Designing an antibody Fv against a Marinobacter DUF2384 domain-containing protein

Target sequence (unprefixed residues): MTEIKVTCQKLASRISEKLELSADEQYQLFSAASQGIDRDSGGRGLDQIKVSYVLGILIAVYICFSDPKRAVQHLRRPNSDFPFDGRSPLDLMMTGTEGLRLTRKYFDEKAQPLGKDDPVYKWALNSILSD

Starting Fv (H: heavy, L: light, each numbered sequentially): VH: QVQLQQPGAELVRPGASVKLSCKASGYTFTFPNMNWFKQRPDQGLEWIGRIDPANGNAHYNQKFKDKAILTVDRSSSTAYMQLSSLTSEDSAVYYCTRRSDSEKSGSGFAYWGQGTSVTVSS VL: DVVMTQTPLSLPVSLGDQASISCRSSQTLDDPLTKNQVHWYLQKPGQSPKLLIYKASNRASGVPDRFSGSGSGTDFTLKISRVEAEDLGVYFCSQFFEDPYTFGGGTKLEIK

Predicted complex (target, then binder):
Amino acid sequence: MTEIKVTCQKLASRISEKLELSADEQYQLFSAASQGIDRDSGGRGLDQIKVSYVLGILIAVYICFSDPKRAVQHLRRPNSDFPFDGRSPLDLMMTGTEGLRLTRKYFDEKAQPLGKDDPVYKWALNSILSD
Amino acid sequence: QVQLQQPGAELVRPGASVKLSCKASGYTFTFPNMNWFKQRPDQGLEWIGRIDPANGNAHYNQKFKDKAILTVDRSSSTAYMQLSSLTSEDSAVYYCTRRSDSEKSGSGFAYWGQGTSVTVSS
Amino acid sequence: DVVMTQTPLSLPVSLGDQASISCRSSQTLDDPLTKNQVHWYLQKPGQSPKLLIYKASNRASGVPDRFSGSGSGTDFTLKISRVEAEDLGVYFCSQFFEDPYTFGGGTKLEIK
Repeated sequence: MTEIKVTCQKLASRISEKLELSADEQYQLFSAASQGIDRDSGGRGLDQIKVSYVLGILIAVYICFSDPKRAVQHLRRPNSDFPFDGRSPLDLMMTGTEGLRLTRKYFDEKAQPLGKDDPVYKWALNSILSD
Repeated sequence: QVQLQQPGAELVRPGASVKLSCKASGYTFTFPNMNWFKQRPDQGLEWIGRIDPANGNAHYNQKFKDKAILTVDRSSSTAYMQLSSLTSEDSAVYYCTRRSDSEKSGSGFAYWGQGTSVTVSS
Repeated sequence: DVVMTQTPLSLPVSLGDQASISCRSSQTLDDPLTKNQVHWYLQKPGQSPKLLIYKASNRASGVPDRFSGSGSGTDFTLKISRVEAEDLGVYFCSQFFEDPYTFGGGTKLEIK
């Protein structure tokens, strides 16, 4: 329990650094109280399901691109493909758990599914967690 | 059946404003974005912007940011575009559109209103 | 803004002819994931545009197989293998890769 909460905070912090998230973006993506743009609920800590979705998405995007910088830029660009319909992937992710789910599905279908022992998967995960 | 219903014509004076409607039916209004286009015979199709009906957030072509305001009324499944400070340059057909139902086709716009012909008389 | 340049502007044909319409973008419309967000529309007089081809090469539902699309990067082509009377009208290419979405100027397919 306690160790899982610390690991989740470390993941959220590393992801925030890699995505260059503002404080509001971090709240929208990771807060348990966040249902899109609702900030009146206050900070109730991290939603582990949301952190897991965001990590999975970032791994998949890193696998799809040879350059982490281009991968991150892609998440911020408006995307006309389904399910984004003109939203950036990051904007859809910030709408809540369903947006995260749709975004995860999109990138999983684009990336080759890799086991956790695969060197490319390990490279993606290590690139996210370094620094 | 997906339908986007627009009034056929609007006749307006220069300097006035007009609010164009697009009543949606046959689908869940809040999921796909609503897009708006302007078409003049001499300039083709121009994208005005899109609005997310779930939260009312709109994104505009910079050319139209001071001309158009996009809104929605979720209770009536209706999208609106208000055009302000009308001039003869605003005389055009205006379409509302949304994406295809097919996940394969992505954002290709398969559903179009019939268009509203706005005439700004001098 | 991405400029989409269509050629020709007018394409007179006889029924049964092959037709080819070209569209060139002012910049590359590719990245590894969102390739070919180029779509083709047909507009007949007094009607709304109708989606023909999505993502450069895929026929929309109900579109006959005499329509085909190809291209990537900056150069895109629509072909009609045997023109029928119902194919007459104005054809537009479009890019939905980058905001603002932009359209080509149109190609009028007409009987010679």

All structures and binding outcomes here are computed predictions, and none comes from an experiment.

Q: H:R50, in CDR-H2, lies against target G86 and hydrogen-bonds to its backbone. What is your verdict on H:R50G: tighter, looser or the same binding?

A: Far looser, by prediction, with no reliable bound structure. Glycine has no side chain to reach G86, so the candidate probably loses an anchor.

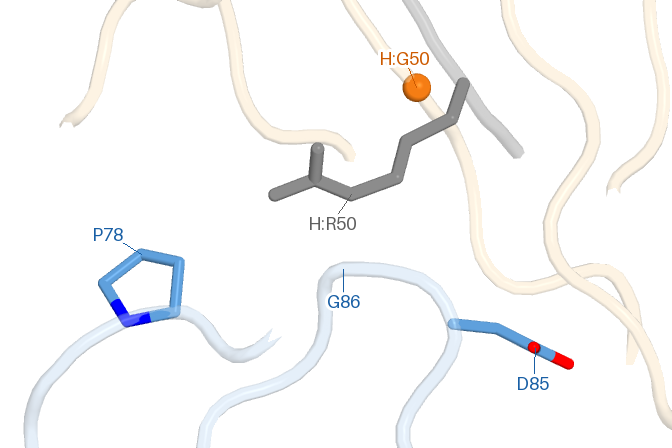
H:R50G near target P78, D85 and G86, with the old side chain gray, the new one orange and target residues blue. Here and below, any dashes link polar atoms that lie close in one sampled model; the text goes by what most predictions agree on, which may be fewer bonds.

Q: H:D52, in the same loop, forms a salt bridge with target R87. Does H:D52S do anything to binding?

A: Yes, it greatly weakens predicted binding. Serine only grazes R87, which suggests that a small hydroxyl cannot replace the negative charge.

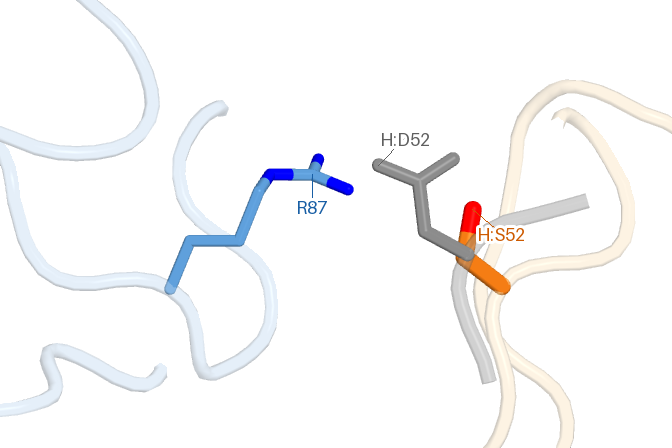
H:D52S near target R87.

Q: What happens when H:R50M replaces the arginine at G86, while L:E98Y replaces a CDR-L3 glutamate that brushes target R77?

A: Binding probably deteriorates sharply, and no dependable pose emerges. Methionine is long but cannot donate arginine's hydrogen bond. That could suffice, although the tyrosine may contribute.

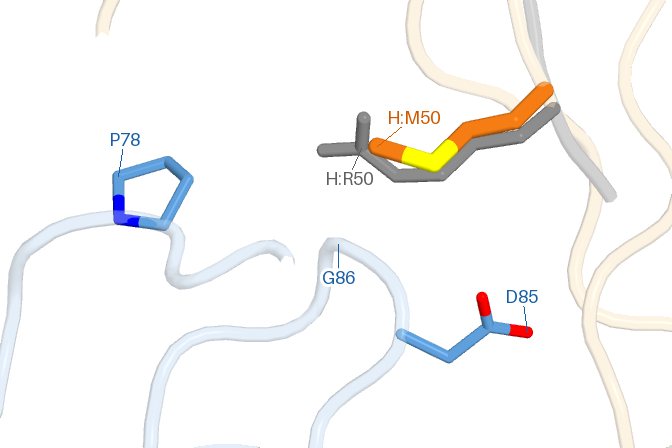
H:R50M near target P78, D85 and G86.

Q: H:F31, in CDR-H1, rests on target L102. Is binding tighter, looser or the same with H:F31L?

A: About the same in the model. Leucine leaves L102 and just skims R87, and H:N33 loses its hydrogen bond to R87. Neither lost contact appears essential, and the starting design remains the running best.

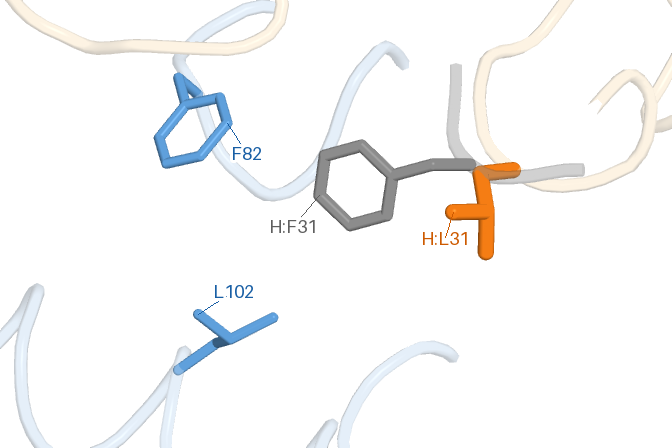
H:F31L near target F82 and L102.

Q: H:N33 sits against target D85 and hydrogen-bonds to it and R87. L:F97 holds R77 through packing and a backbone hydrogen bond. Does pairing H:N33D with L:F97V affect binding?

A: Yes, predicted binding falls steeply, with no trustworthy pose. Aspartate may repel D85, and valine offers R77 less surface, but their effects cannot be separated.

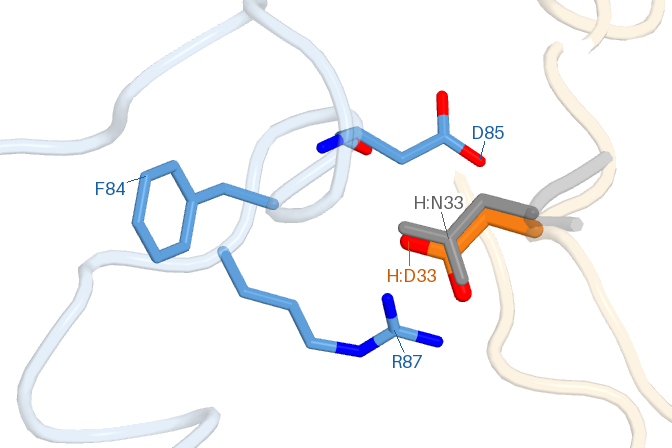
H:N33D overlaid on the earlier pose, near target F84, D85 and R87.

Q: L:D31, in CDR-L1, hydrogen-bonds to target H74. What happens when L:D31E joins H:R50Y, at the G86 contact?

A: Binding probably becomes much poorer, and the model cannot place the binder confidently. A rigid ring may be unable to reproduce arginine's reach, though the glutamate could share responsibility.

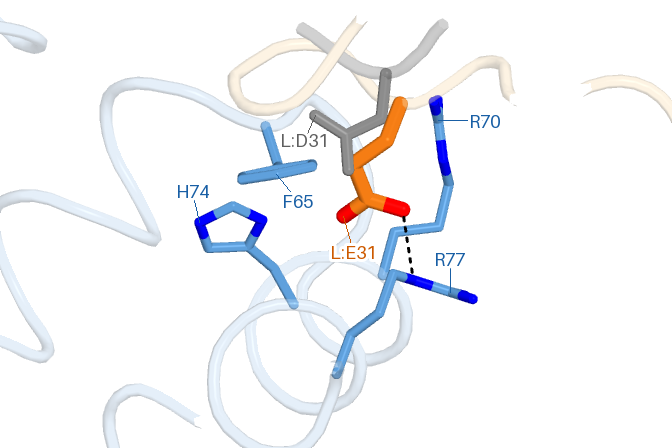
L:D31E near target F65, R70, H74 and R77.

Q: L:P32 nestles against target F65 and R70. What is your verdict on L:P32W with L:D31E, at the H74 contact?

A: Looser, by prediction. Tryptophan moves onto C64 and hydrogen-bonds to its backbone, while glutamate trades H74 for a salt bridge with R77. L:K55 also nears the like-charged K110. The larger side chains may disturb the loop's fit more than their new bonds repay.

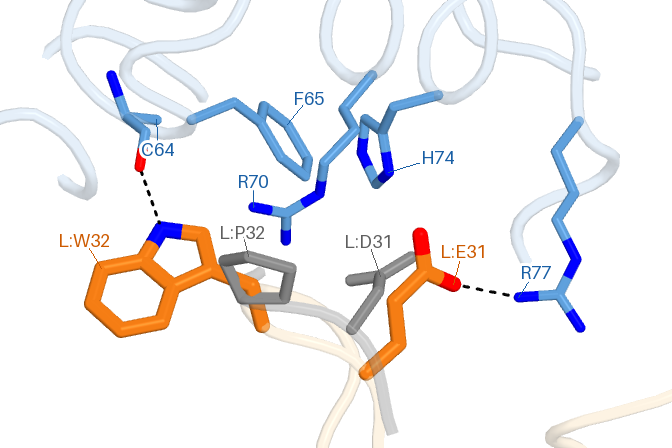
L:P32W and L:D31E near target C64, F65, R70, H74 and R77.

Q: H:E103, in CDR-H3, leans on target F82, and L:D99 on P78. Does combining H:E103Y with L:D99Q change binding?

A: Yes, it weakens computed binding. Both keep their partners, tyrosine adds K105, and new hydrogen bonds join glutamine to the G86 backbone and L:Q37 to D81. However, H:N33 loses its bond to R87, and L:K55 approaches K110. These mixed changes do not clearly explain the decline.

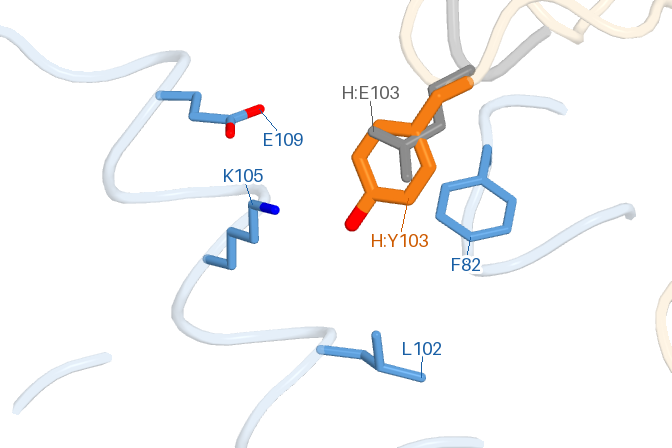
H:E103Y near target F82, L102, K105 and E109.

Q: L:T34 lightly touches target H74, R77, N79 and Y106. What happens with L:T34S?

A: Binding probably stays level, so the candidate is set aside. Serine still brushes H74 and N79, while L:D31 loses its bond to H74. Threonine's methyl group seems to matter little.

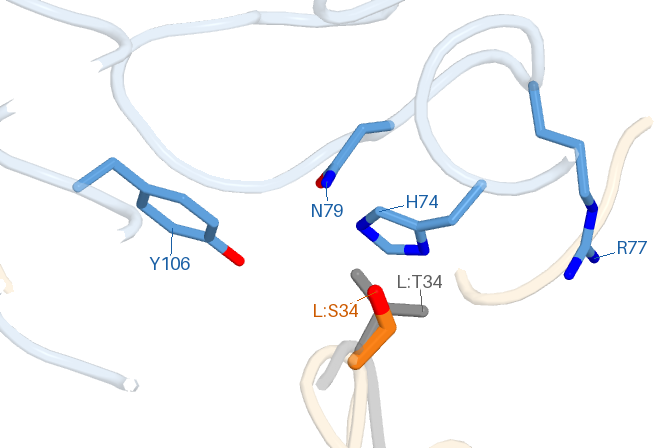
L:T34S near target H74, R77, N79 and Y106.

Q: Return to H:D52 and its salt bridge with R87. Is H:D52L tighter, looser or the same?

A: Much looser in the prediction, without a credible pose. Leucine is near aspartate in size but uncharged. Together with the serine result, this suggests that R87 needs an acidic partner.

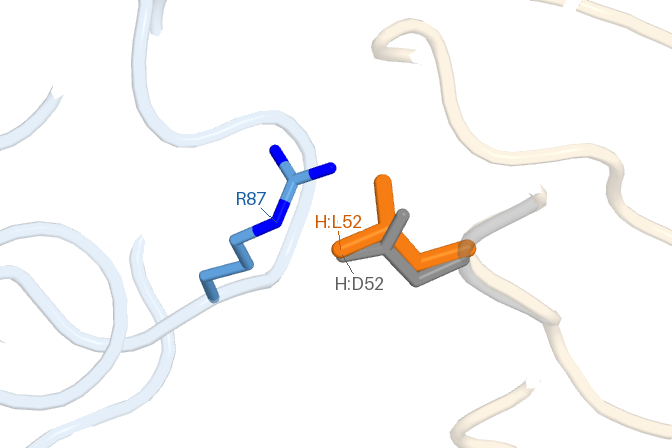
H:D52L overlaid on the earlier pose, near target R87.

Q: H:N33 hydrogen-bonds to D85 and R87, while H:A58 has no lasting target contact. Does H:N33M with H:A58T do anything to binding?

A: Yes, it strengthens predicted binding, and this candidate becomes the running best. Methionine keeps the bond from its own backbone to D85 and lies against D85 and R87, giving up asparagine's other hydrogen bonds. Threonine makes no steady contact, and L:D99 leaves P78. Methionine's flexible packing is a plausible cause, but neither substitution is tested alone.

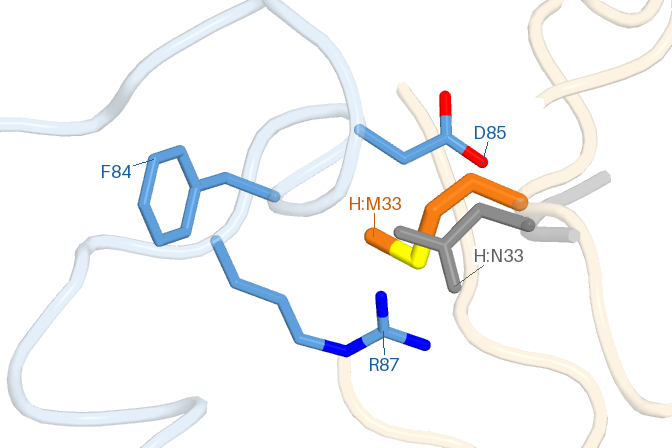
H:N33M near target F84, D85 and R87.

Q: H:M33 now covers D85 and R87, while H:R99, in CDR-H3, rests on F82 and D85 and forms a salt bridge with D85. What happens with H:M33L plus H:R99N?

A: Binding probably deteriorates. Leucine touches D85, G86 and R87 but loses the backbone bond. Asparagine hydrogen-bonds to D85 and the S80 backbone, giving up the salt bridge and F82, and L:Y101 slips off S80. Losing the charge pair may be costly, though either substitution could be responsible.

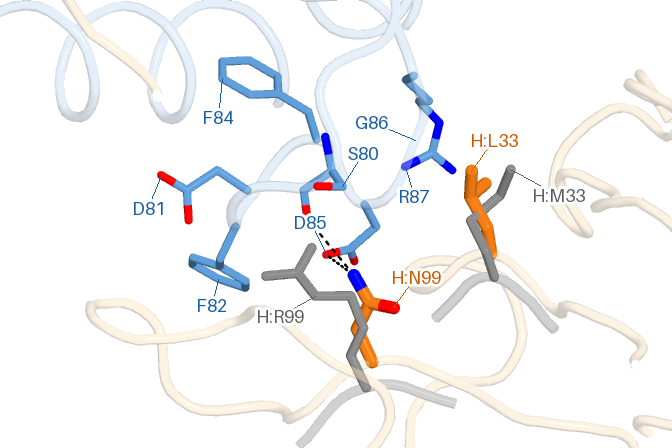
H:M33L and H:R99N near target S80, F82, D85, G86 and R87.

Q: L:L33, in CDR-L1, sits among target C64, F65, H74, F107 and K110. What is your verdict on L:L33I?

A: Tighter, by prediction, so it joins the running best. Isoleucine keeps those neighbours and adds Y106, although L:F97 lets go of R77. Branching closer to the backbone probably suits this largely hydrophobic patch on the target's helices.

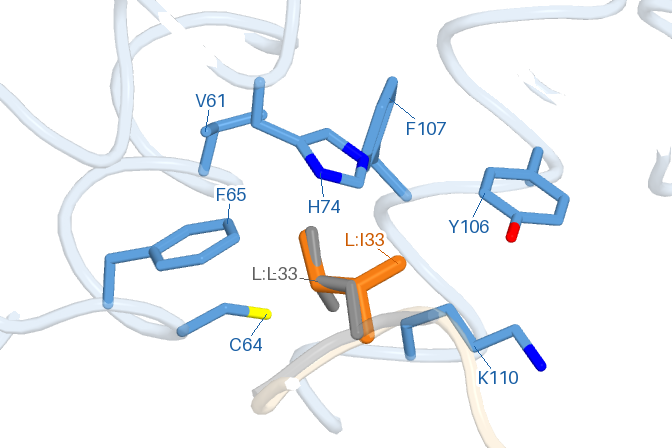
L:L33I near target C64, F65, H74, Y106, F107 and K110.

Q: L:T34 now grazes H74, N79 and Y106. Does L:T34N alter binding?

A: Not really, it is predicted to be neutral and is not kept. Asparagine hydrogen-bonds to N79, and R77 gains a salt bridge with L:D31 and renewed contact with L:F97. Exposed polar bonds may only replace bonds to water.

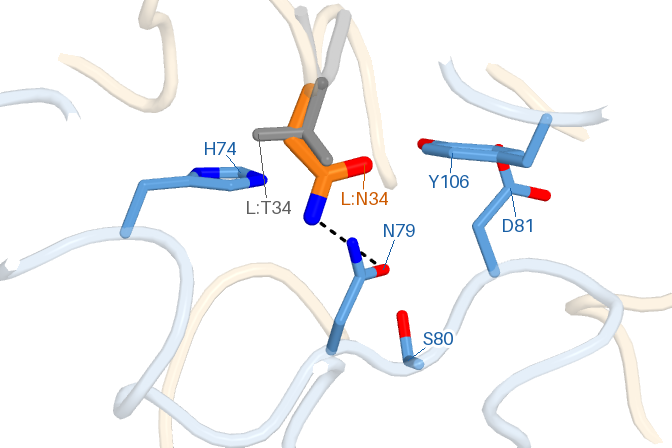
L:T34N near target H74, N79, S80, D81 and Y106.

Q: H:R50 still holds G86, and H:E103 still touches F82. What happens with H:R50V plus H:E103N?

A: Binding probably drops heavily, with no convincing pose. Short, nonpolar valine cannot supply the bond to G86. Asparagine's share is unknown, but every candidate lacking this arginine fares similarly.

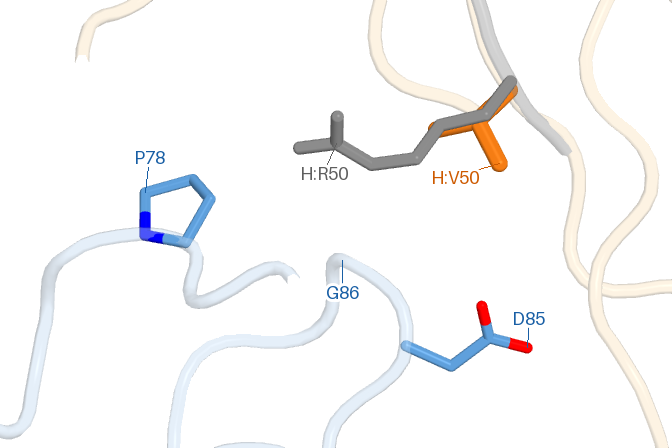
H:R50V overlaid on the earlier pose, near target P78, D85 and G86.

Q: L:D30, in CDR-L1, has no stable target contact. Is L:D30G tighter, looser or the same?

A: About the same in the model, so the running best stands. Glycine also stays clear of the target, and the loop apparently tolerates its flexibility.

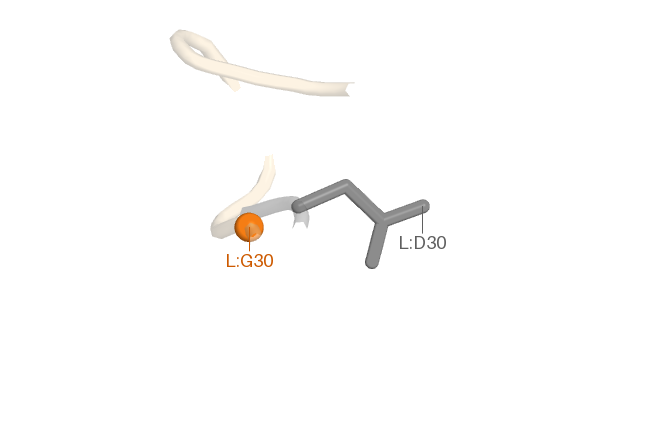
L:D30G, with no target residue close enough to draw.

Q: H:G108, in CDR-H3, makes no steady contact either. Does H:G108A affect binding?

A: Not really, predicted binding holds level and the substitution is dropped. Alanine stays off the target. Elsewhere, H:S107 hydrogen-bonds to D85, L:D31 pairs with R77, L:D99 regains P78 and L:K55 moves away from K110. Why these shifts bring no gain is unclear.

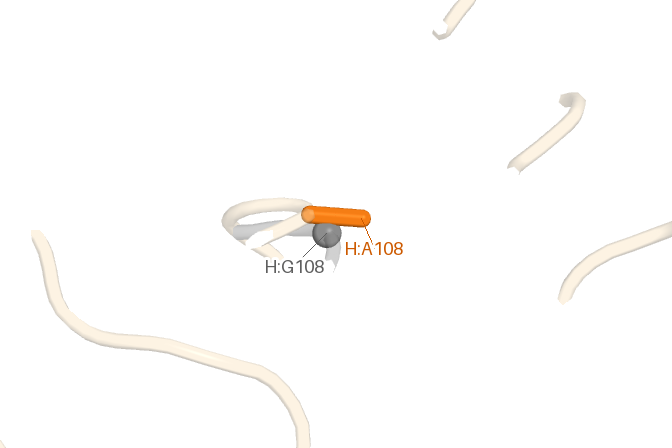
H:G108A, with no target residue close enough to draw.

The best design overall carries H:N33M, H:A58T and L:L33I. It is predicted to bind better than the starting Fv, with moderate confidence in the modelled interface.

Final sequence: VH: QVQLQQPGAELVRPGASVKLSCKASGYTFTFPMMNWFKQRPDQGLEWIGRIDPANGNTHYNQKFKDKAILTVDRSSSTAYMQLSSLTSEDSAVYYCTRRSDSEKSGSGFAYWGQGTSVTVSS VL: DVVMTQTPLSLPVSLGDQASISCRSSQTLDDPITKNQVHWYLQKPGQSPKLLIYKASNRASGVPDRFSGSGSGTDFTLKISRVEAEDLGVYFCSQFFEDPYTFGGGTKLEIK

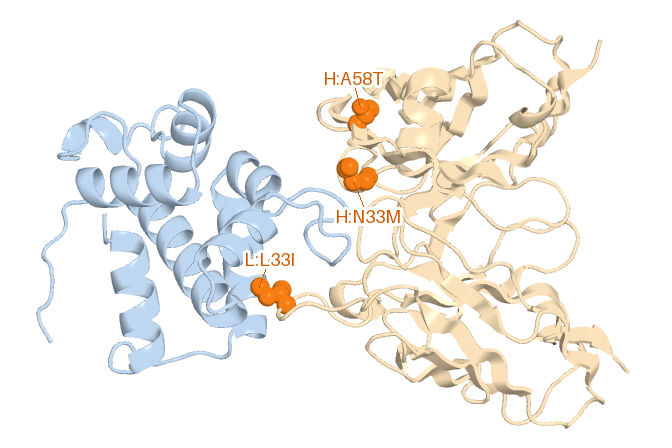
The final complex, with the target pale blue, the binder pale orange and side chains that differ from the start as orange spheres.

The predictions favor a binder that grips the target's loop from P78 to R87. The strongest evidence is for an arginine at H:50 to reach the G86 backbone and an aspartate at H:52 to pair with R87. Methionine at H:33, lying over D85 and R87, and arginine at H:99, pairing with D85, are also favored, though their evidence comes from double substitutions. L:Q37, L:F96, L:Y101 and H:S107 surround S80, and L:K55 pairs with D81, but none of these is varied.

On the helices, the predictions favor a branched hydrophobic residue at L:33, with isoleucine ahead of leucine against C64, F65, Y106 and F107. The modest changes tried at H:31, H:108, L:30 and L:34 make little difference. The models argue against replacing H:R50 or H:D52 and, less firmly, against an acid at H:33 or enlarging L:31 and L:32 together. Additional polar contacts alone do not reliably improve predicted binding.